# Nanobody mutants against an alphaproteobacterial endoribonuclease L-PSP

The surface covered by the nanobody combined several loops, short stretches of strand and one face of a helix on the target, endoribonuclease L-PSP from Alphaproteobacteria. It offered a mixture of aliphatic side chains, acidic residues and exposed backbone.

Target sequence: MSPASKSKQVIGGANIEGLPISLAVKFGDLVFVSGTVAFDDEDRIVTGGIGAETLQTFRNIEKVLASAGCSLADILKVNVILSDSGDFDQFNAVYKTLFPKNPPARVTMAARLTIDARIEVDVVAGIGAGG

Starting nanobody: QVQLQESGGGLEQPGGSLRLSCATSGVTGIILALGWYRQAPGKQRELVATFINQRGPYYADFVEGRFTISRDNAKNTVYLQMNGLRPEDTAVYYCHAVVLELETLESEDYWGQGTQVTVSS

Here is the predicted structure of the unmutated complex.
Amino acid sequence: MSPASKSKQVIGGANIEGLPISLAVKFGDLVFVSGTVAFDDEDRIVTGGIGAETLQTFRNIEKVLASAGCSLADILKVNVILSDSGDFDQFNAVYKTLFPKNPPARVTMAARLTIDARIEVDVVAGIGAGG
Amino acid sequence: QVQLQESGGGLEQPGGSLRLSCATSGVTGIILALGWYRQAPGKQRELVATFINQRGPYYADFVEGRFTISRDNAKNTVYLQMNGLRPEDTAVYYCHAVVLELETLESEDYWGQGTQVTVSS
Repeated sequence: MSPASKSKQVIGGANIEGLPISLAVKFGDLVFVSGTVAFDDEDRIVTGGIGAETLQTFRNIEKVLASAGCSLADILKVNVILSDSGDFDQFNAVYKTLFPKNPPARVTMAARLTIDARIEVDVVAGIGAGG
Repeated sequence: QVQLQESGGGLEQPGGSLRLSCATSGVTGIILALGWYRQAPGKQRELVATFINQRGPYYADFVEGRFTISRDNAKNTVYLQMNGLRPEDTAVYYCHAVVLELETLESEDYWGQGTQVTVSS
């Protein structure tokens, strides 16, 4: 930790052909995680519908957060994009299991995603925010 | 310690098919990209197809739907199925990985030794 100044710290931002996107960016105690979808370890979107995709998406986010010293409990803000607004109730039921106490701030919207997926999520976490 | 080993290259006729394999080992960080590049004689190495973390597969424009990248995690192997081969596909094909190393939080590139694909004219 530098006492003189803070600067943007890129995590996983190696110039990957055609995509100028970092996996995450750290600034001071804040960690900004890029849009994440429900890819499994074989780079396929998991089957099983919005509930399965929600769980897998947050597992993927958890892995990125861990690289920066954070867990789901440290999340301050969640931005959710559903490809179908009709999935909201099922999404929200699963989401509740991930944040049973002191849930982060959230926006949830419906929009056409650039990947064939039911959900895309980005988050902001604070190192140590979950206590 | 990350090691990538390609196989499956060879000589083929135009319109033919080959399946390239890349066995991976020693990965302990987060894979940011995993896929294939190629280099023809006298040309720069160019991306063919790659999985990009959280974005799925990317294919270079010249692929034109002819190649398919896939992965079998149980075998720690990434594949390139090459169909509709053309003489201009002749090149050495390299397996490539970008790994975020958790100890340093820096990305490292890893390359295989390459496998030759030759498509007769």

Structures and outcomes alike were computed, not measured, with each mutation's effect inferred from how a predictive model scored the interface. Every mutant was made from, and compared with, the baseline, meaning the best design up to that point. Numbering runs sequentially along each chain, without an antibody scheme, and residues belong to the nanobody unless marked as the target's.

## 1. L32R, R55N and L102F

Together, L32R, R55N and L102F were predicted to weaken binding severely, and the mutant had no reliable placement. In the baseline, L32 of CDR1 rested on target G12 and L23, and L102 of CDR3 on target S67. R55 of CDR2 lay against target L19 and I115, hydrogen-bonded to the target's G35 backbone and formed a salt bridge with its E120. No single mutation could be blamed.

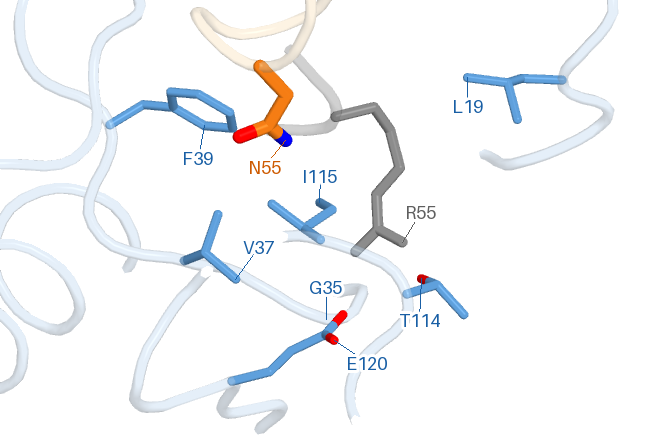
R55N overlaid on the earlier pose near target L19, G35, I115 and E120, with the old side chain gray, the new one orange and target residues blue. Throughout, dashed lines are the polar contacts of just the one model drawn; a bond that most other predictions lack is treated as absent in the text.

## 2. Q54M

Predicted affinity fell sharply with Q54M in CDR2. Glutamine had touched target T36 and hydrogen-bonded to the backbone of target V37. Methionine cannot donate that bond, which may have mattered in this background, but the modelled complex was too uncertain to tell.

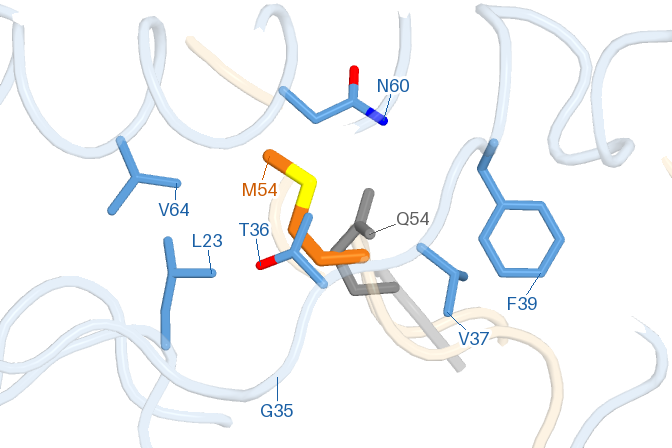
Q54M beside target T36, V37, F39 and N60.

## 3. Y58K

The CDR2 mutation Y58K was superior by the score and became the baseline. Tyrosine had simply leaned on target E17, whereas lysine hydrogen-bonded to its backbone. Framework Y37 also gained a hydrogen bond to that glutamate, and A33 replaced L47 against it. L32 took over from I52 at target I16. A flexible, positive donor plausibly suited this acidic loop better than a ring.

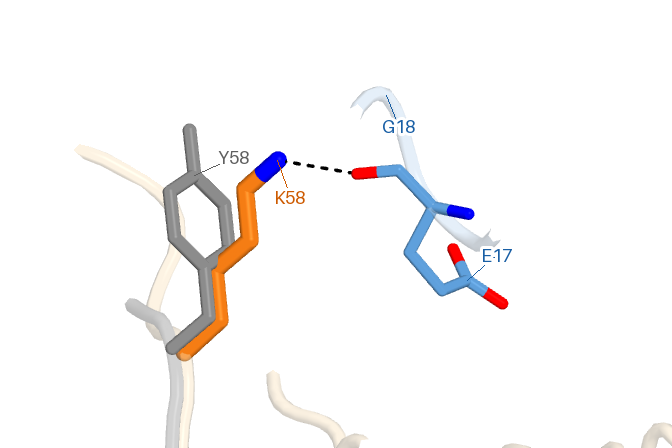
Y58K beside target E17 and G18.

## 4. R55N and V98R

The pair R55N and V98R was far inferior by the score and yielded no dependable pose. Asparagine removed the long arginine that had reached target L19, I115 and E120. Meanwhile, a bulky charge replaced V98 of CDR3, which had only grazed target I16 and E17. Either could have been responsible.

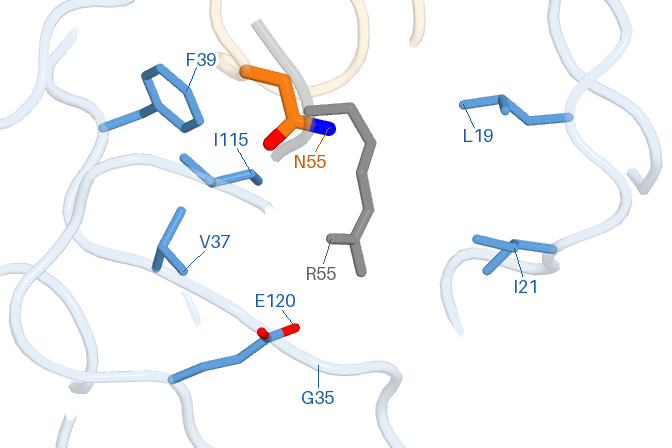
R55N overlaid on the earlier pose near target L19, I115 and E120.

## 5. Q54R

Q54R was predicted to weaken binding greatly. No trustworthy arrangement replaced the glutamine's contacts with target T36 and V37. Arginine can donate hydrogen bonds, so having a donor was not enough, and its size or charge may have been a poor fit.

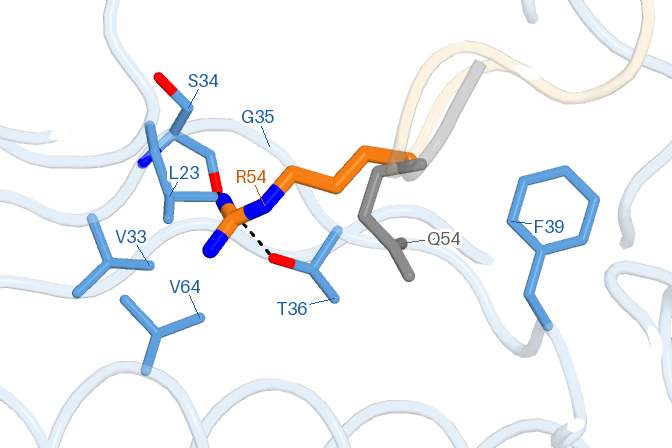
Q54R beside target G35, T36 and F39.

## 6. Q54G

With Q54G, predicted affinity dropped steeply and the docking was uncertain. Glycine left no side chain to meet target T36 or V37, and it may also have loosened CDR2.

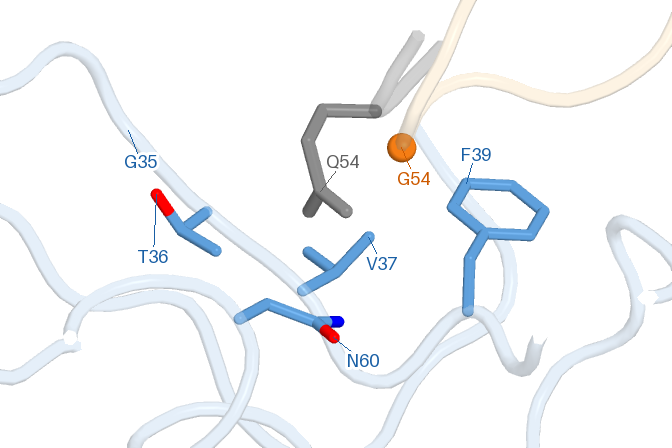
Q54G overlaid on the earlier pose near target T36, V37 and F39.

## 7. L32F

L32F proved inferior by the score. Phenylalanine touched target G12, I16 and L23, just as leucine had. However, A33, T50 and I52 all lost contact with target E17, while I52 regained target I16. The larger ring may have nudged this target loop out of position.

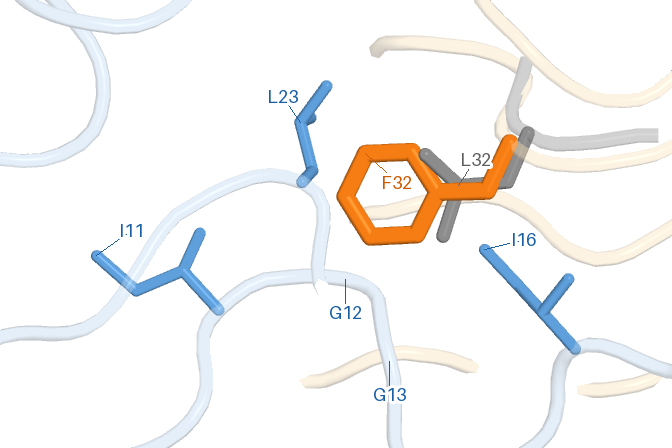
L32F among target G12, I16 and L23.

## 8. T50H

Predicted affinity declined with T50H in CDR2. Histidine kept threonine's contact with target E17, but K58 lost its hydrogen bond to that residue's backbone. The imidazole probably crowded the arrangement around the glutamate.

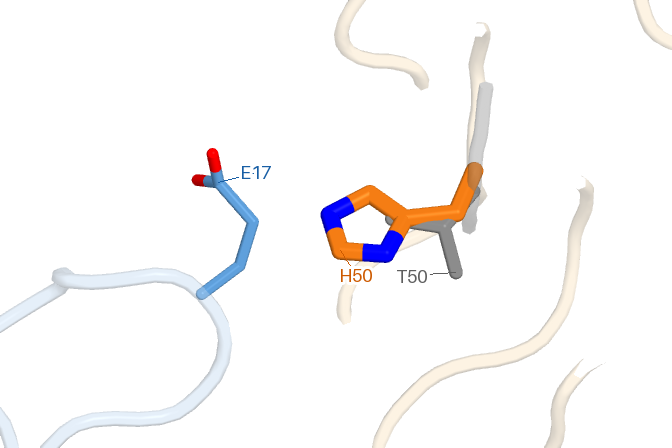
T50H beside target E17.

## 9. N53W

N53W in CDR2 was predicted to strengthen binding and was carried forward. Asparagine had scarcely reached target L23, whereas tryptophan covered it along with N60 and V64 on the target helix. Elsewhere, I30 gained target K63, Q54 gained target N60, and S107 hydrogen-bonded to the backbone of target G12. The broad indole appeared to fill an underused, largely nonpolar patch between strand and helix.

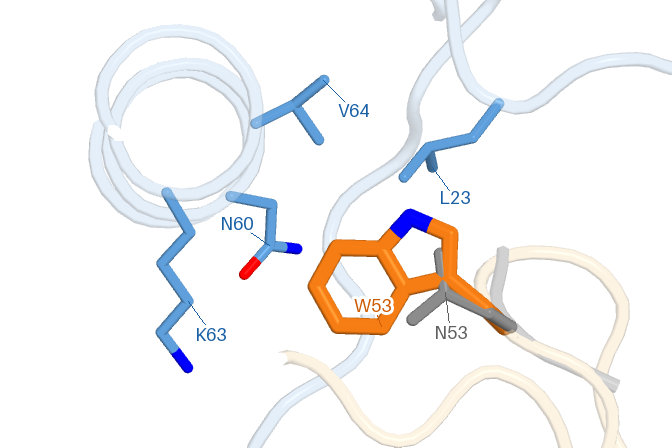
N53W against target L23, N60, K63 and V64.

## 10. R55G

R55G caused a large fall in predicted affinity. In this baseline, arginine lay against target L19 and I115 without its earlier salt bridge, and glycine merely brushed target F39 and I115. Q54 also lost target N60, and framework R71 lost target E42. The long side chain seemed to help seat the neighboring residues.

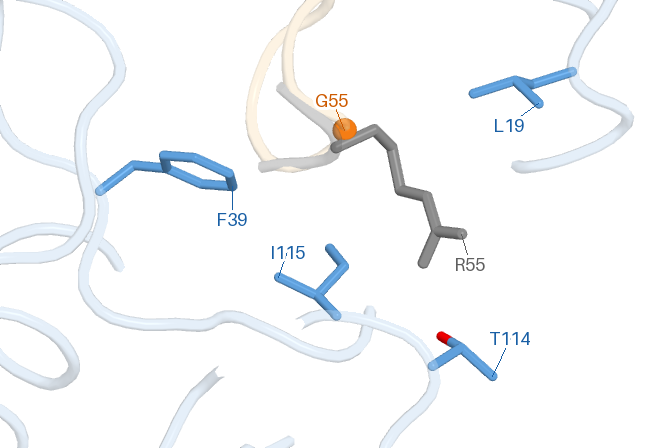
R55G near target L19, F39 and I115.

## 11. R55E

R55E was inferior by the score, though less drastically than glycine. Glutamate kept target L19 and exchanged target I115 for I21. I30 lost target V64, Q54 lost target N60, and L105 lost a backbone hydrogen bond with target G12. Glutamate's methylenes probably preserved some packing, while its negative charge may have been unwelcome near target E120.

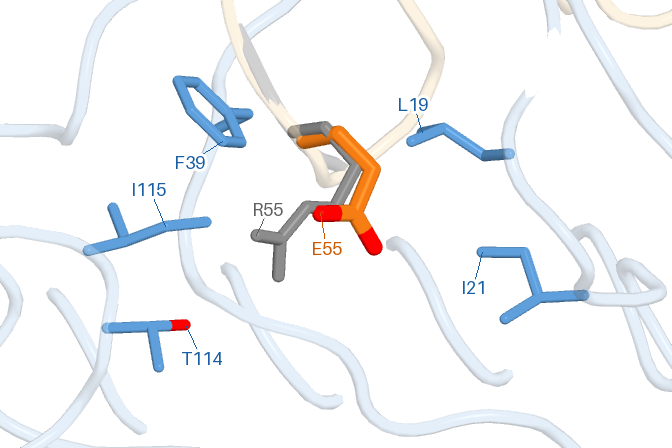
R55E near target L19, I21 and I115.

## 12. L32I, S107T and D109H

Combining L32I with the CDR3 mutations S107T and D109H left predicted affinity about level, and the baseline stayed. Isoleucine retained leucine's contacts with target G12, I16 and L23. The hydrogen bond from position 107 moved from the target's G12 backbone to its G13, and L105 lost its bond with target G12. Neither residue at 109 engaged the target consistently.

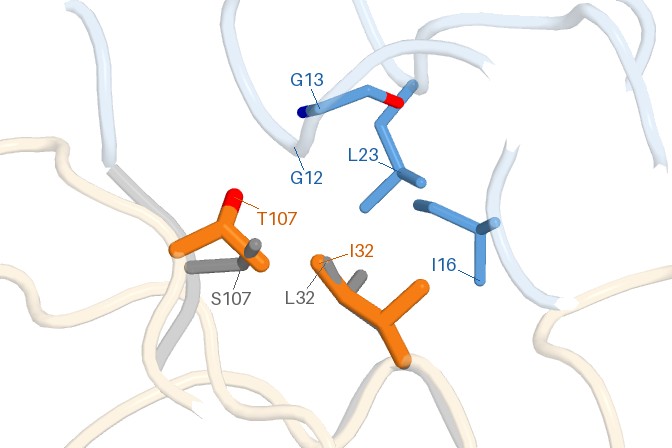
L32I and S107T near target G12, G13, I16 and L23.

## 13. L32I and Q54M

L32I with Q54M was roughly equal to the baseline by the score and was not adopted. Isoleucine again matched leucine's contacts, and L105 again lost its bond with target G12. Methionine kept glutamine's contacts with target T36, F39 and N60, and packed against target V37 in place of the hydrogen bond. That bond was therefore dispensable here, in contrast to what mutant 2 had suggested, perhaps because K58 and W53 now steadied the complex.

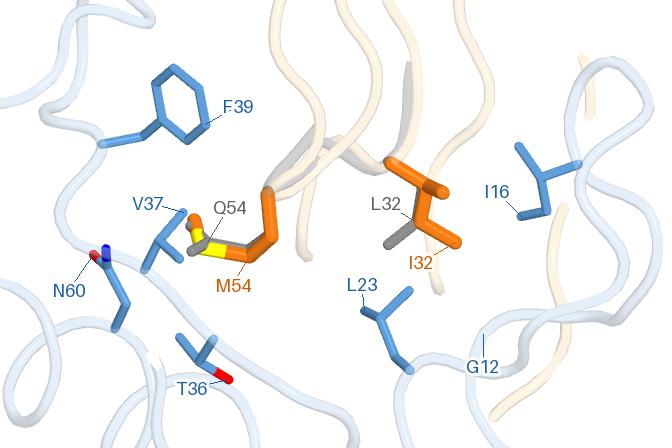
Q54M and L32I with target G12, I16, L23, T36, V37, F39 and N60.

## 14. D109H

Alone, D109H made no appreciable difference to predicted affinity and was set aside. Aspartate had no lasting target contact, and histidine only skimmed target E17. S107 lost its hydrogen bond to target G12 at no apparent cost.

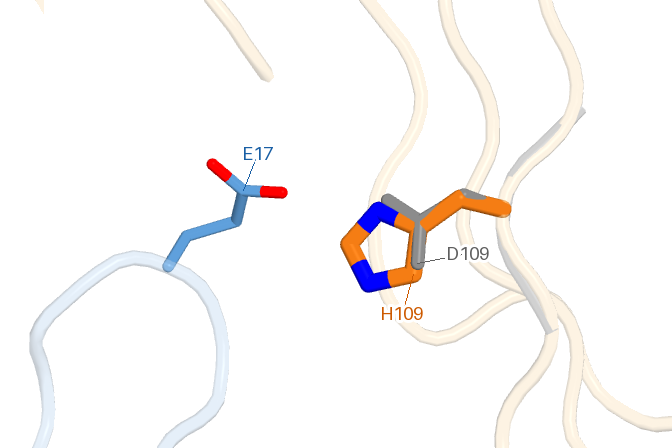
D109H near target E17.

## 15. Q54M, E101D and D109H

Predicted affinity rose with Q54M, E101D and D109H, and all three entered the baseline. Methionine again traded the hydrogen bond for packing across target T36, V37, F39 and N60. Position 101 in CDR3 made no stable contact before or after, and H109 only grazed target E17. Hydrogen bonds from H96 to target E17 and from S107 to target G12 disappeared. The contacts did not explain the gain, and no mutation could be credited individually.

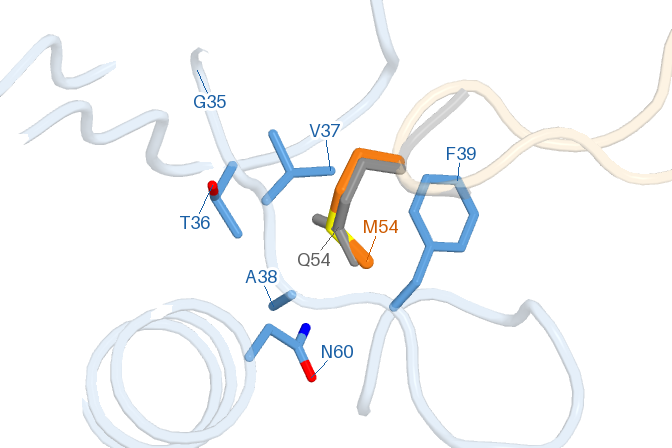
Q54M against target T36, V37, F39 and N60.

## 16. L32Y, M54F and L100F

The triple mutant L32Y, M54F and L100F was far inferior by the score and could not be placed with confidence. Rings replaced three fitted aliphatic side chains: L32 on target G12 and L23, M54 in the site around target V37, and L100 of CDR3 on target I11. Crowding was a plausible cause, consistent with L32F, but its source was not isolated.

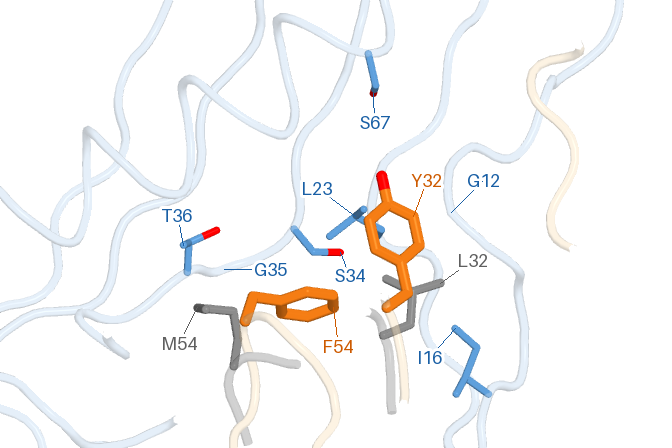
M54F and L32Y near target G12, I16, L23 and T36.

## 17. W53H

W53H was predicted to weaken binding. Histidine still touched target L23 but no longer reached target V64. Like the original asparagine, it was apparently too small or too polar to bridge strand and helix.

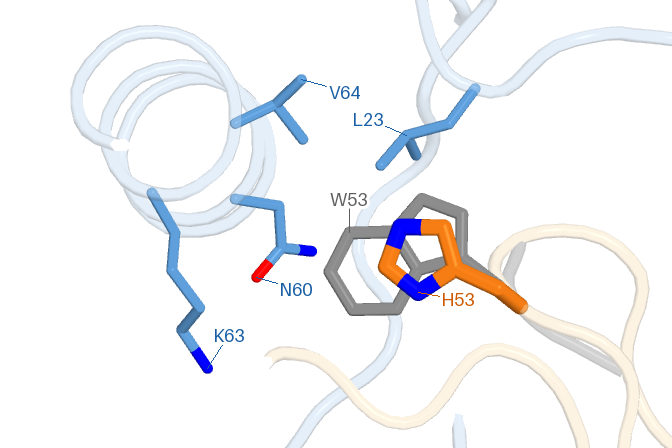
W53H near target L23, N60, K63 and V64.

## 18. L32I and L102N

L32I with L102N was predicted to strengthen binding, and both were kept. Isoleucine added target I16 to the contacts with target G12 and L23. L102 had hardly touched target S67, and asparagine made no persistent contact. I30 gained target L23, Y37 replaced A33 in packing against target E17, and S107 recovered its bond to target G12, while R55 lost one to target T114. Closer packing or removal of an exposed leucine may have helped. Neither was tested alone, and earlier combinations containing L32I had been neutral.

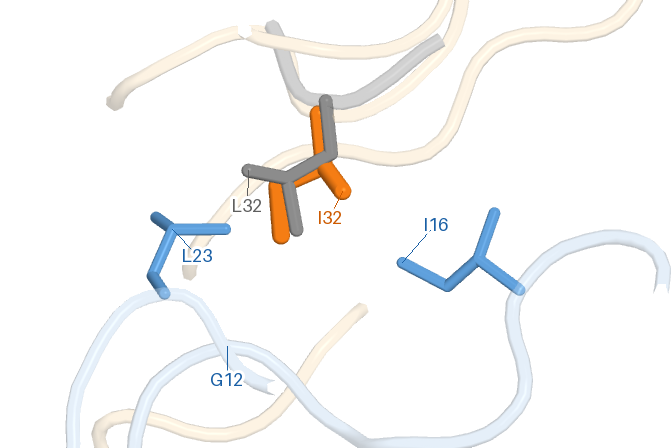
L32I among target G12, I16 and L23.

## The resulting design

Mutant 18 was the best overall, carrying L32I, N53W, Q54M, Y58K, E101D, L102N and D109H. It was far superior to the starting nanobody by the score, with a confidently modelled interface.

Final nanobody: QVQLQESGGGLEQPGGSLRLSCATSGVTGIIIALGWYRQAPGKQRELVATFIWMRGPKYADFVEGRFTISRDNAKNTVYLQMNGLRPEDTAVYYCHAVVLDNETLESEHYWGQGTQVTVSS

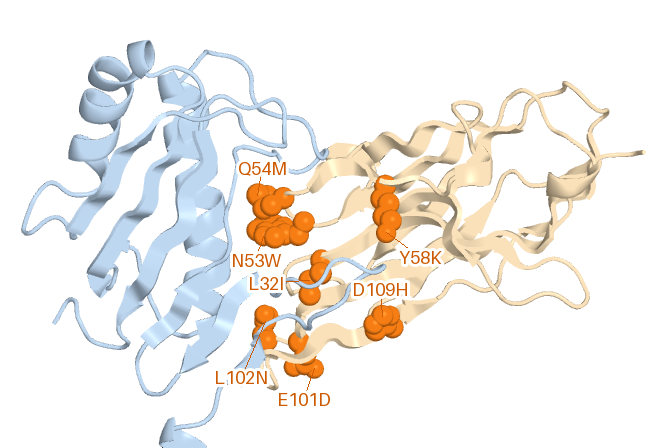
The whole final complex, with the target pale blue, the nanobody pale orange and side chains that differ from the start as orange spheres.

## What the predictions favored

CDR2 gave the clearest preferences. The predictions favored a large aromatic at 53 spanning target L23 and V64, and lysine at 58 bonding to the backbone of target E17. Position 55 did best with a long arginine reaching target I115. Position 54, beside target T36 and V37, accepted glutamine, with methionine tolerated only once K58 and W53 were present.

Around this core, position 32 favored leucine or isoleucine against target G12, I16 and L23. I30 met the target helix, L100 and L105 covered target I11, and L105 and S107 bonded to the target backbone at G12 and G13. Framework Y37 engaged target E17, while R71 and N73 met the target's acidic D41 to D43 loop, although these framework positions were never varied.

The predictions argued against phenylalanine at 32, histidine at 50 or 53, glycine or arginine at 54, glycine or glutamate at 55, and the simultaneous replacement of several fitted aliphatic side chains with rings.